The target is the bacterial Segregation and condensation protein B.

Target sequence: MKSIEEIKPIVESLIFAAEEPISLRKLTDIIEDANSDLIQEAIAQLKNDYNVHGSSFQIEEIAGGYQFFTKPEYYEWIAKLRKKSGETKLSQAALETLAIIAYKQPILRANLESIRGVQSGQIIRLLMDKDLVKVVGRDESLGHPLLYGTTKKFLEYFGLKDIKDLPQVEELEAP

Starting minibinder: MTEEEKKALKELKEIVSKDFPEIAKVISDEEFEQIIKKFSGNGNSETILWIAILYILAKYFLYKI

In silico complex, binder last:
């Protein structure tokens, strides 16, 4: 069994090198000499180290996995970098869908489609693949349909520190 | 207006006119300026621009401005 001092840099490296969130199960499978409790403790210590040292990034748990994110106070800078790199902008349909989800979340697909006037399953899938939209729950109505909302990556993409930084539309709640 | 707000305003009008012409027909130049001013505390011109776009789209689809 490896010590926590040996585990921490290995876990850090795996989370850093992974191109998508890496699960605790996958970390346990890769690091054969450590159990899940030790790996979780290593992650907790890494997170504390980043906070104590004032790092610009942090480990976050997302979709059952771990991933590095820059801290929210730097998101407006990251958005500027993405624009300067020539990153392809979101399509008109994606922007419309994001705007509705951002302001009406948690929202059902059916309600989103009613607002847009078109089927939106494919664009929701696209936005989820880009990690801008996530499932945030299920409704209690028949069939238990999925509820959608925005992600931390949405905040990063648009340079927002918090979802509450979206300005209120005075008539969003309907007159 | 600041220089960041002026940059955002110019680009906002360009994008809305090009990509959302039906919305451009119902928003005056004065309204574009008021929208930009709502977000003046949100940092650089890129942040202001995209928040303004999200706001306009949400207002249009939810209230049919």
């Amino acid at each position: 069994m490896k010590s926590i001092e040996e585990i921490k840099p290995i876990v850090e490296s795996l989370i850093f090198a992974a191109e998508e969130p890496i699960s605790l199960r996958k970390l346990t499978d890769i690091i054969e000499d450590a159990n899940s409790d030790l790996i979780q403790e290593a992650i907790a210590q890494l997170k504390n180290d980043y906070n104590v040292h004032g790092s610009s990034f942090q480990i976050e748990e997302i979709a059952g996995g771990y991933q590095f994110f820059t801290k929210p106070e730097y998101y407006e800078w990251i958005a500027k970098l993405r624009k300067k790199s020539g990153e392809t902008k979101l399509s008109q349909a994606a922007l419309e869908t994001l705007a509705i989800i951002a302001y009406k979340q948690p929202i059902l697909r059916a309600n989103l489609e009613s607002i847009r006037g078109v089927q939106s399953g494919q664009i929701i899938r696209l936005l989820m693949d880009k990690d801008l939209v996530k499932v945030v729950g299920r409704d209690e109505s028949l069939g238990h349909p999925l509820l959608y909302g925005t992600t931390k990556k949405f905040l990063e993409y648009f340079g927002l520190k918090d979802i509450k930084d979206l300005p209120q539309v005075e008539e969003l709640e309907a007159p | 207006m600041t220089e960041e707000e002026k940059k955002a305003l110019k680009e906002l009008k360009e994008i809305v006119s090009k990509d959302f012409p039906e919305i451009a027909k119902v928003i005056s130049d004065e309204e574009f300026e008021q929208i930009i001013k709502k977000f003046s505390g949100n940092g650089n011109s890129e942040t202001i621009l995209w928040i303004a776009i999200l706001y306009i789209l949400a207002k249009y689809f939810l209230y049919k401005i």

All structures and binding changes here come from a computational model judging predicted interfaces, not from measurements.

## Design 1: L54Y

Problem: May I ask whether L54Y is bad news for predicted binding?

Solution: Yes, very bad news. The binder's Leu54 nestles against target Ala99, Phe154 and Phe158, whereas the tyrosine variant cannot be placed reliably. A larger, hydroxyl-tipped ring probably fits this hydrophobic pocket poorly. The starting design remains the current lead.

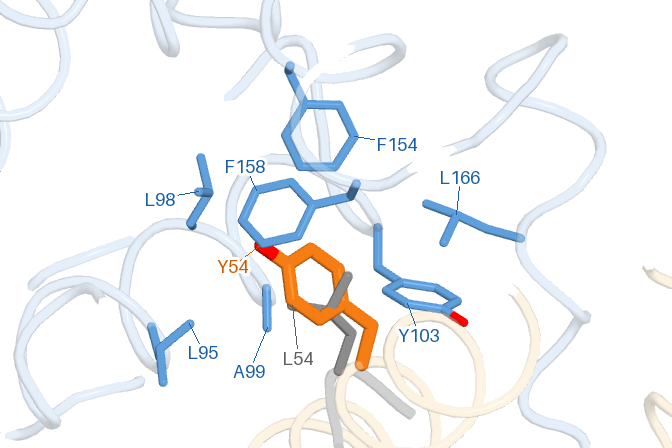
L54Y, with the old side chain gray, the new one orange and target residues blue, including Ala99, Phe154 and Phe158. Here and below, any dashes link polar atoms that lie close in one sampled model; a bond that most other predictions lack is treated as absent in the text.

## Design 2: F61A and Y63K

Problem: Would ordering F61A with Y63K give me a better binder?

Solution: No, the prediction is a worse binder. In the current lead, Phe61 rests on target Glu96 and Ile100, and Tyr63 on target Val169. Without these rings, no dependable binding arrangement emerges. Lost packing is a plausible cause, though neither edit can be singled out.

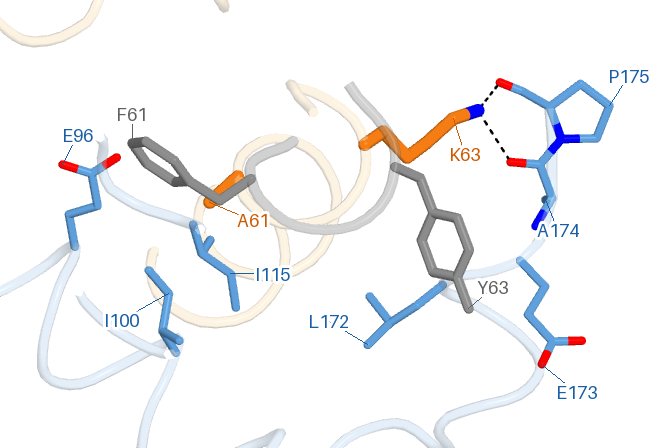
F61A and Y63K, with target residues including Glu96, Ile100, Ile115 and Leu172.

## Design 3: L57I and K59Y

Problem: Are L57I and K59Y a gain-of-affinity pair?

Solution: Yes, predicted affinity improves greatly. The binder's Ile57 keeps leucine's contacts with target Leu95 and Glu96 and adds Ala99. Its Tyr59 reaches target Glu171 and Leu172, beyond the Val169 that lysine touches. Nearby, binder Glu30 and Glu31 pick up target Pro175 and Leu172, respectively. Broader nonpolar packing may explain the gain, and both edits enter the current lead.

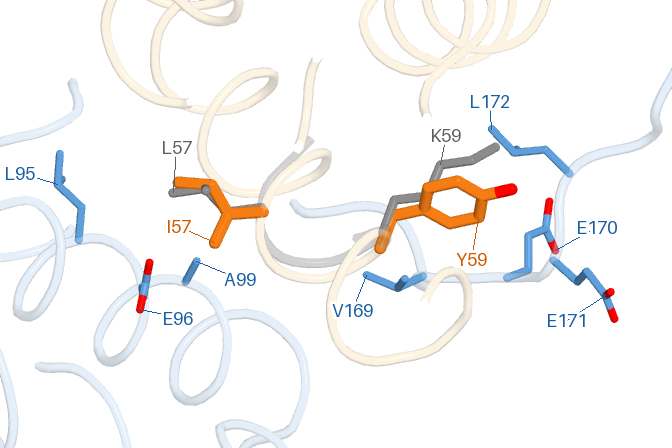
L57I and K59Y, with target Leu95, Glu96, Ala99 and Val169 through Leu172.

## Design 4: F39I and I57R

Problem: Do F39I and I57R hurt binding?

Solution: Yes, they hurt modelled binding badly, and the binder sits differently. Its residue 39 leaves target Pro167 and only grazes Gln92. Its Arg57 abandons the target's Leu95, Glu96 and Ala99 to hydrogen-bond with the backbone of Phe158 and Gly159. Burying a charge at the old site may be too costly, although losing the ring at 39 could also matter.

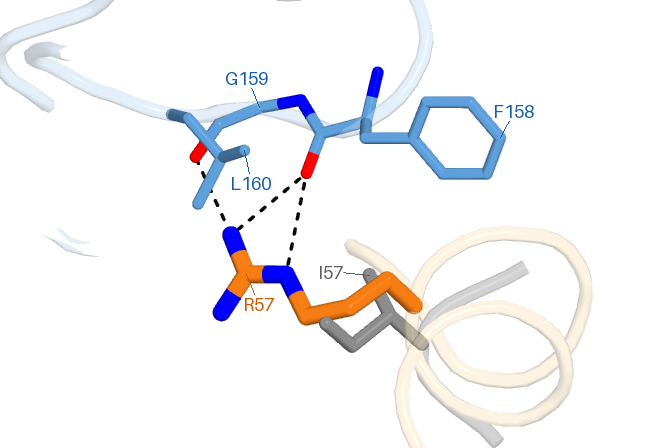
I57R, with target Phe158, Gly159 and Leu160 and the old binder laid onto the new pose.

## Design 5: F20W and K38R

Problem: What happens to binding when the binder carries F20W and K38R?

Solution: Binding is predicted to deteriorate. Binder Trp20 retains target Gln92 and Leu95 and adds a hydrogen bond to Glu96. Binder Arg38 trades lysine's contact with target Pro167 and salt bridge to Glu170 for a hydrogen bond to the Glu171 backbone. The binder's third helix also loses target Leu172 and Pro175, so the losses may outweigh the new bonds.

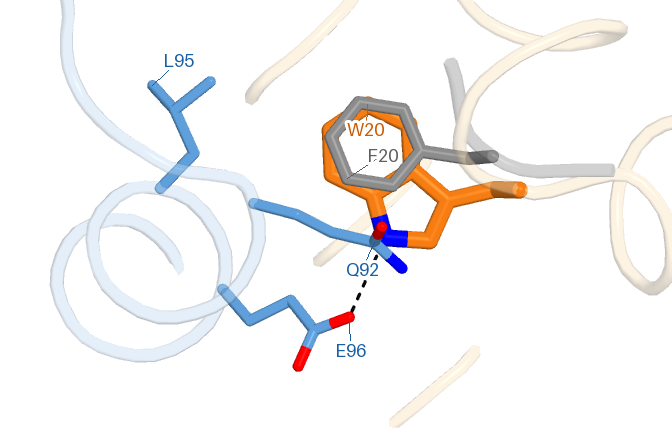
F20W, with target Gln92, Leu95 and Glu96.

## Design 6: E46Q and Y55F

Problem: May I ask whether E46Q with Y55F is bad news for binding?

Solution: Yes, the prediction is bad news. Binder residue 46 moves from target Lys80 to a hydrogen bond with Lys83. Binder Phe55 still lies against target Pro167 and Val169 but lacks tyrosine's hydrogen bonds to the Gln168 and Glu170 backbone. The third helix also loses target Leu172 and Pro175. Either edit could be responsible.

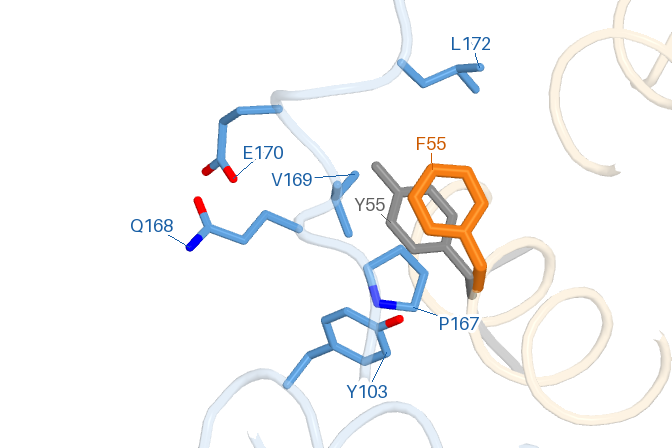
Y55F, with target Tyr103, Pro167 through Glu170, and Leu172.

## Design 7: E30V and L54N

Problem: Would ordering E30V with L54N give me a better binder?

Solution: No, a far worse one is predicted, with no trustworthy placement. In the current lead, Glu30 touches target Pro175, and Leu54 sits among target Ala99, Tyr103, Phe154 and Phe158. A polar amide probably suits that greasy pocket poorly, though E30V may contribute.

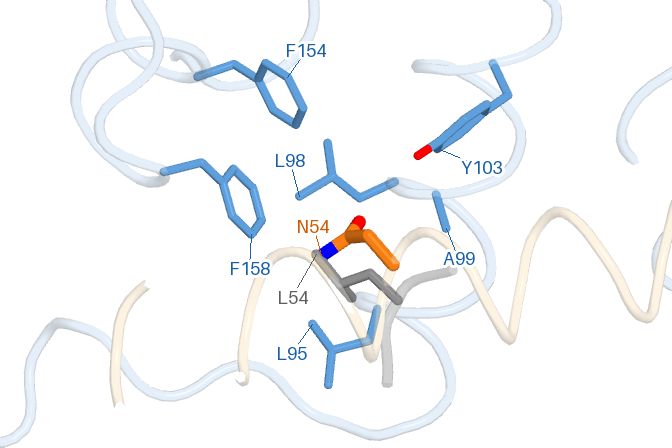
L54N, with target residues including Ala99, Tyr103, Phe154 and Phe158.

## Design 8: L62I

Problem: Is L62I a gain-of-affinity substitution?

Solution: No, it sharply reduces predicted affinity. Binder Leu62 meets target Lys104, Ile115 and Val169, while isoleucine keeps only Lys104. The third helix also loses contacts near the target's C-terminus. These side chains are isomers, so shape is the likely issue: isoleucine branches closer to the backbone.

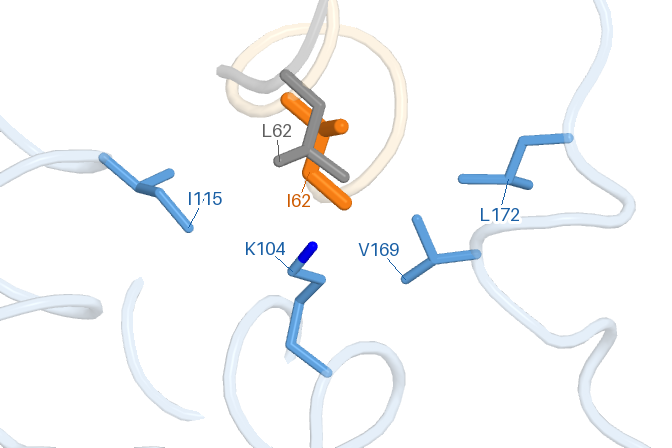
L62I, with target Lys104, Ile115, Val169 and Leu172.

## Design 9: I51Q

Problem: Does I51Q hurt binding?

Solution: No, it helps predicted binding. Binder Ile51 leans on target Leu160 and Leu166, and its backbone hydrogen-bonds to target Tyr103. Glutamine keeps the Leu160 contact and bonds instead to the target backbone at Phe158 and Gly159. Satisfying those polar groups seems to outweigh losses elsewhere, including binder Tyr55's bond to target Glu170. I51Q joins the current lead.

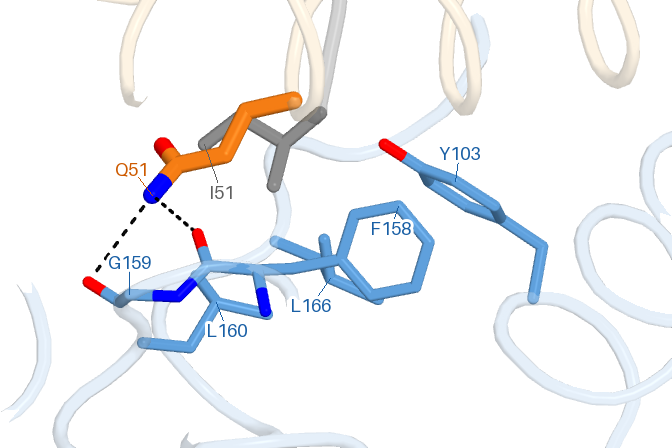
I51Q, with target Tyr103, Phe158, Gly159, Leu160 and Leu166.

## Design 10: Q34R and S45P

Problem: What happens to binding with Q34R and S45P?

Solution: Computed binding deteriorates severely. Binder Gln34 contacts target Leu172 and hydrogen-bonds to the Glu173 backbone, whereas arginine merely brushes Leu172. Binder Pro45 meets target Pro72 and Tyr75, where serine has no lasting partner, but binder Trp50 loses target Lys83. The new contacts apparently fail to replace the old.

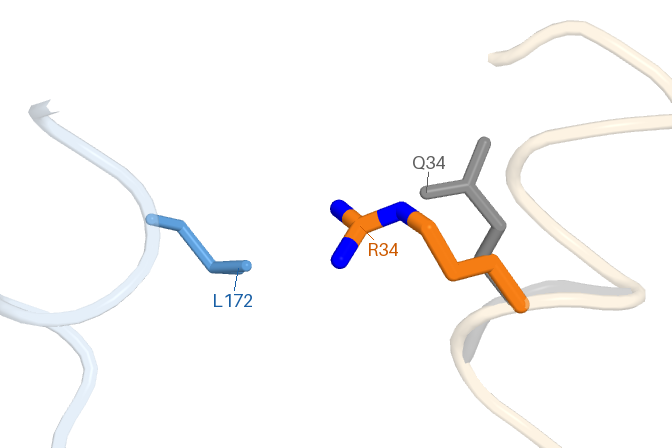
Q34R, with target Leu172 and the old binder laid onto the new pose.

## Design 11: W50R

Problem: May I ask whether W50R is bad news for binding?

Solution: Yes, very bad news for predicted binding. Binder Trp50 spans target Lys83, Leu95 and Phe158. Arginine keeps Phe158 and gains a salt bridge to target Glu87 and a hydrogen bond to the Tyr157 backbone. These polar links probably cannot replace the broad indole surface.

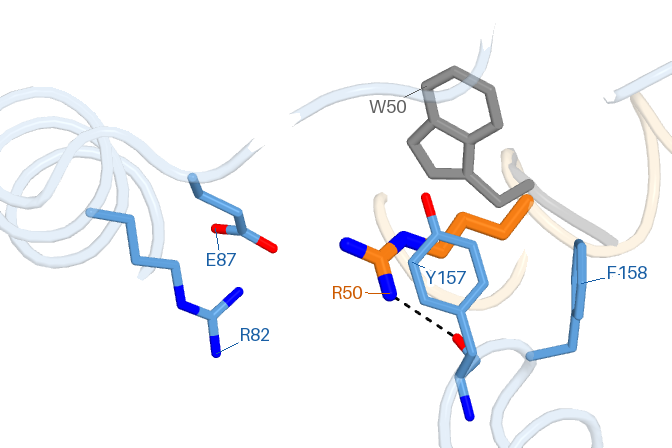
W50R, with target Arg82, Glu87, Tyr157 and Phe158 and the old binder laid onto the new pose.

## Design 12: E4Q and S45P

Problem: Would ordering E4Q with S45P give me a better binder?

Solution: No, a worse binder is expected. Neither original residue contacts the target consistently. Binder Gln4 skims target Pro72 and Glu73, while Pro45 settles on target Pro72 and Tyr75. Binder Trp50 again loses target Lys83, which may cost more than these peripheral contacts return.

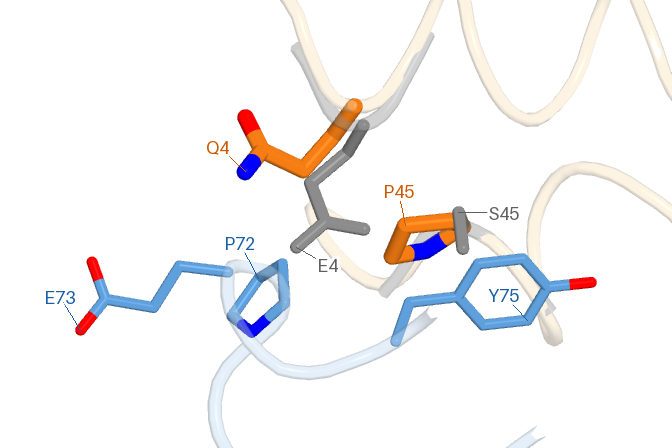
E4Q and S45P, with target Pro72, Glu73 and Tyr75 and the old binder laid onto the new pose.

## Design 13: S45P

Problem: Is S45P alone a gain-of-affinity substitution?

Solution: No, it reduces predicted affinity. Proline by itself reproduces the gain of target Pro72 and Tyr75 and the separation of binder Trp50 from target Lys83. Its rigid ring may shift the start of the binder's fourth helix. The steeper fall in design 10 suggests that Q34R adds harm there.

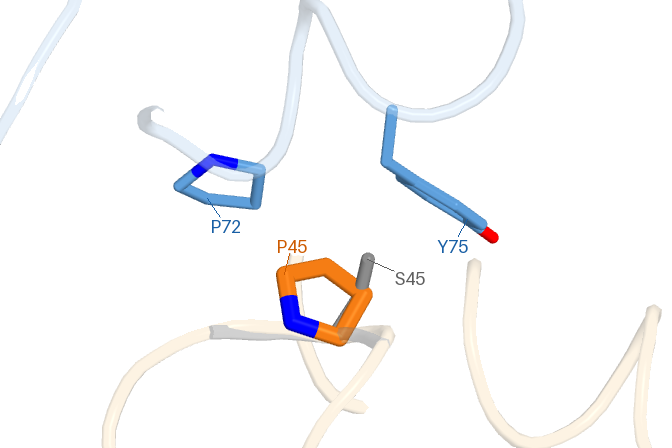
S45P, with target Pro72 and Tyr75 and the old binder laid onto the new pose.

## Design 14: L54A

Problem: Does L54A hurt binding?

Solution: Yes, it hurts predicted binding greatly, and no convincing complex emerges. Alanine is probably too small to fill the space binder Leu54 occupies between target Ala99, Phe154 and Phe158. Together with the tyrosine and asparagine designs, this suggests a pocket selective for both size and hydrophobicity.

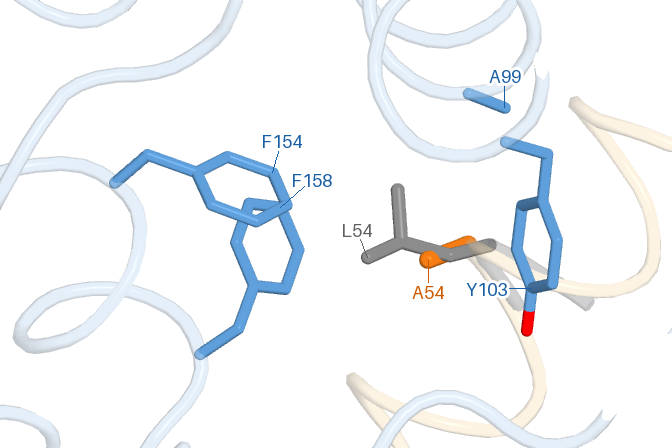
L54A laid onto the earlier design's pose, with target Ala99, Tyr103, Phe154 and Phe158.

## Design 15: Y55F

Problem: What happens to binding with Y55F alone?

Solution: Predicted binding stays about level, and the current lead keeps tyrosine. Binder Phe55 preserves contact with target Pro167 and Val169 and adds Tyr103 and Leu172. Unlike in design 6, the tyrosine being replaced makes no steady hydrogen bonds to the target, which may make its hydroxyl dispensable here.

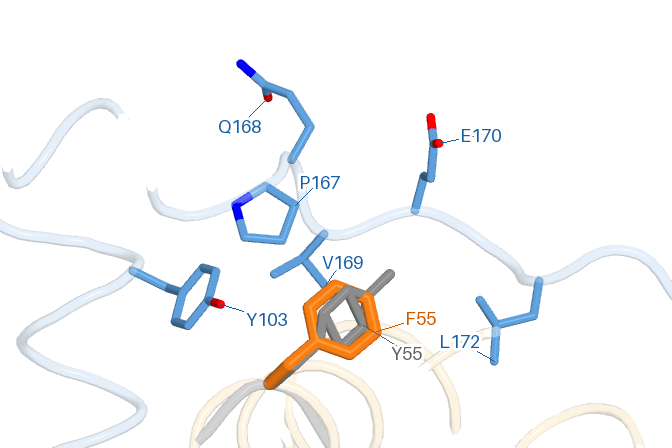
Y55F, with target residues including Tyr103, Pro167, Val169 and Leu172.

## Design 16: T47Y and Y63Q

Problem: May I ask whether T47Y with Y63Q is bad news for binding?

Solution: Yes, it is bad news for modelled binding. Binder Tyr47 extends threonine's contact with target Gly159 to the target's Ile62 and Phe158. Binder Gln63 exchanges tyrosine's packing and hydrogen bond with target Glu171 for contact with Val169 and a bond to its backbone. That exchange, or binder Trp50 parting from target Lys83, may explain the decline.

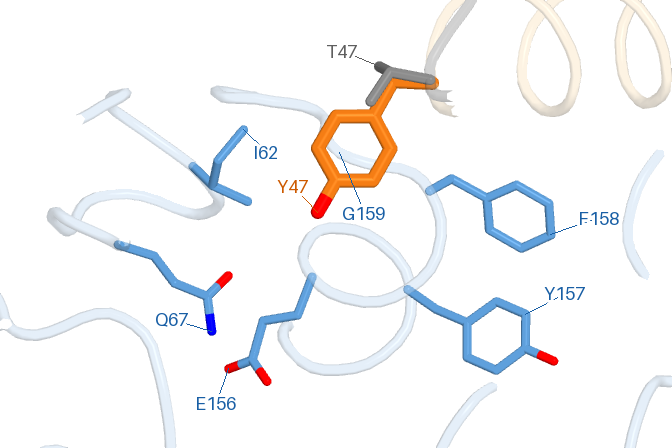
T47Y, with target residues including Ile62, Phe158 and Gly159 and the old binder laid onto the new pose.

## Design 17: F61V

Problem: Would ordering F61V give me a better binder?

Solution: No, the prediction is a much worse binder. Its Phe61 covers target Glu96, Ile100, Ile115 and Arg116, while valine reaches only Glu96 and Ile100. Binder Lys38 also loses target Pro167. Spanning this surface seems to require the ring's reach.

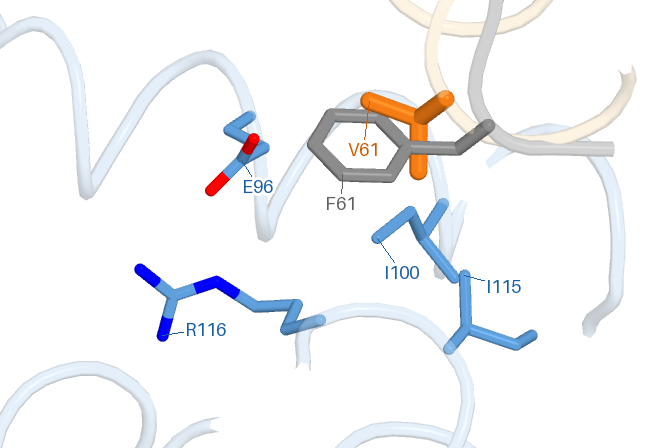
F61V, with target Glu96, Ile100, Ile115 and Arg116.

## Design 18: I35K and Y63H

Problem: Are I35K and Y63H a gain-of-affinity pair?

Solution: No, computed affinity falls steeply. Binder Ile35 rests on target Leu172, but lysine finds no stable partner, and binder Gln34 and Tyr59 lose Leu172 too. Binder His63 stays beside target Glu171, adds Val169 and hydrogen-bonds to the Glu170 and Glu171 backbone. Disrupted packing around Leu172 is a plausible cause, though the edits are not tested separately.

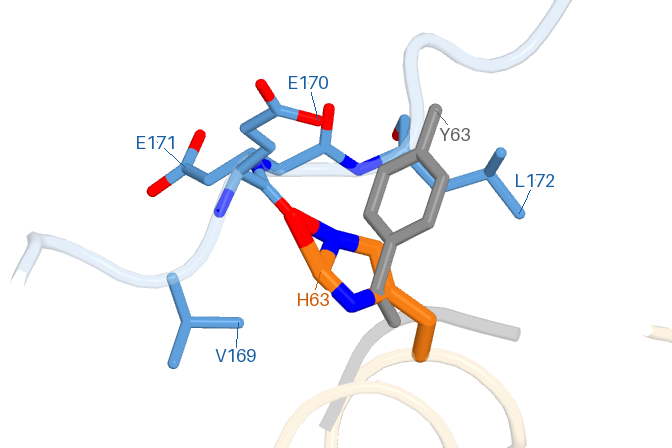
Y63H, with target Val169, Glu170, Glu171 and Leu172.

## What the predictions favor

The best design overall carries L57I, K59Y and I51Q. It is predicted to bind far better than the start, with a confidently modelled interface.

Final sequence: MTEEEKKALKELKEIVSKDFPEIAKVISDEEFEQIIKKFSGNGNSETILWQAILYIIAYYFLYKI

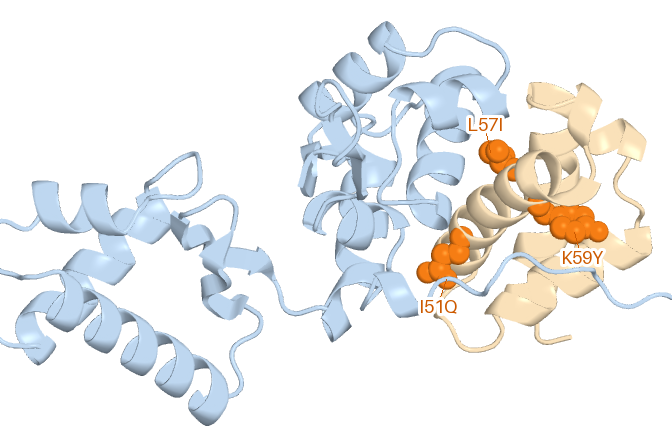
The final complex, with the target pale blue, the binder pale orange and the side chains changed by I51Q, L57I and K59Y as orange spheres.

The predictions favor a closely fitted, largely hydrophobic face on the binder's fourth helix. It needs leucine at 54 for the target's Ala99, Phe154 and Phe158 pocket, broad aromatic rings at 50 and 61, and leucine's shape at 62. Binder Ile57 and Tyr59 are favored as a pair, reaching target Ala99 and Leu172, respectively.

Polarity is favored at binder position 51, where glutamine meets the target backbone, while either tyrosine or phenylalanine serves at 55 alongside Gln51. Binder Gln34, Ile35, Lys38, Phe39 and Tyr63 hold the target's loop from Pro167 to Glu173 and appear worth keeping, though that evidence comes from paired edits.

The predictions disfavor resizing the binder's Leu54, shrinking Phe61, placing proline at 45 and putting charges into the hydrophobic face. New hydrogen bonds or peripheral contacts seldom make up for lost core packing.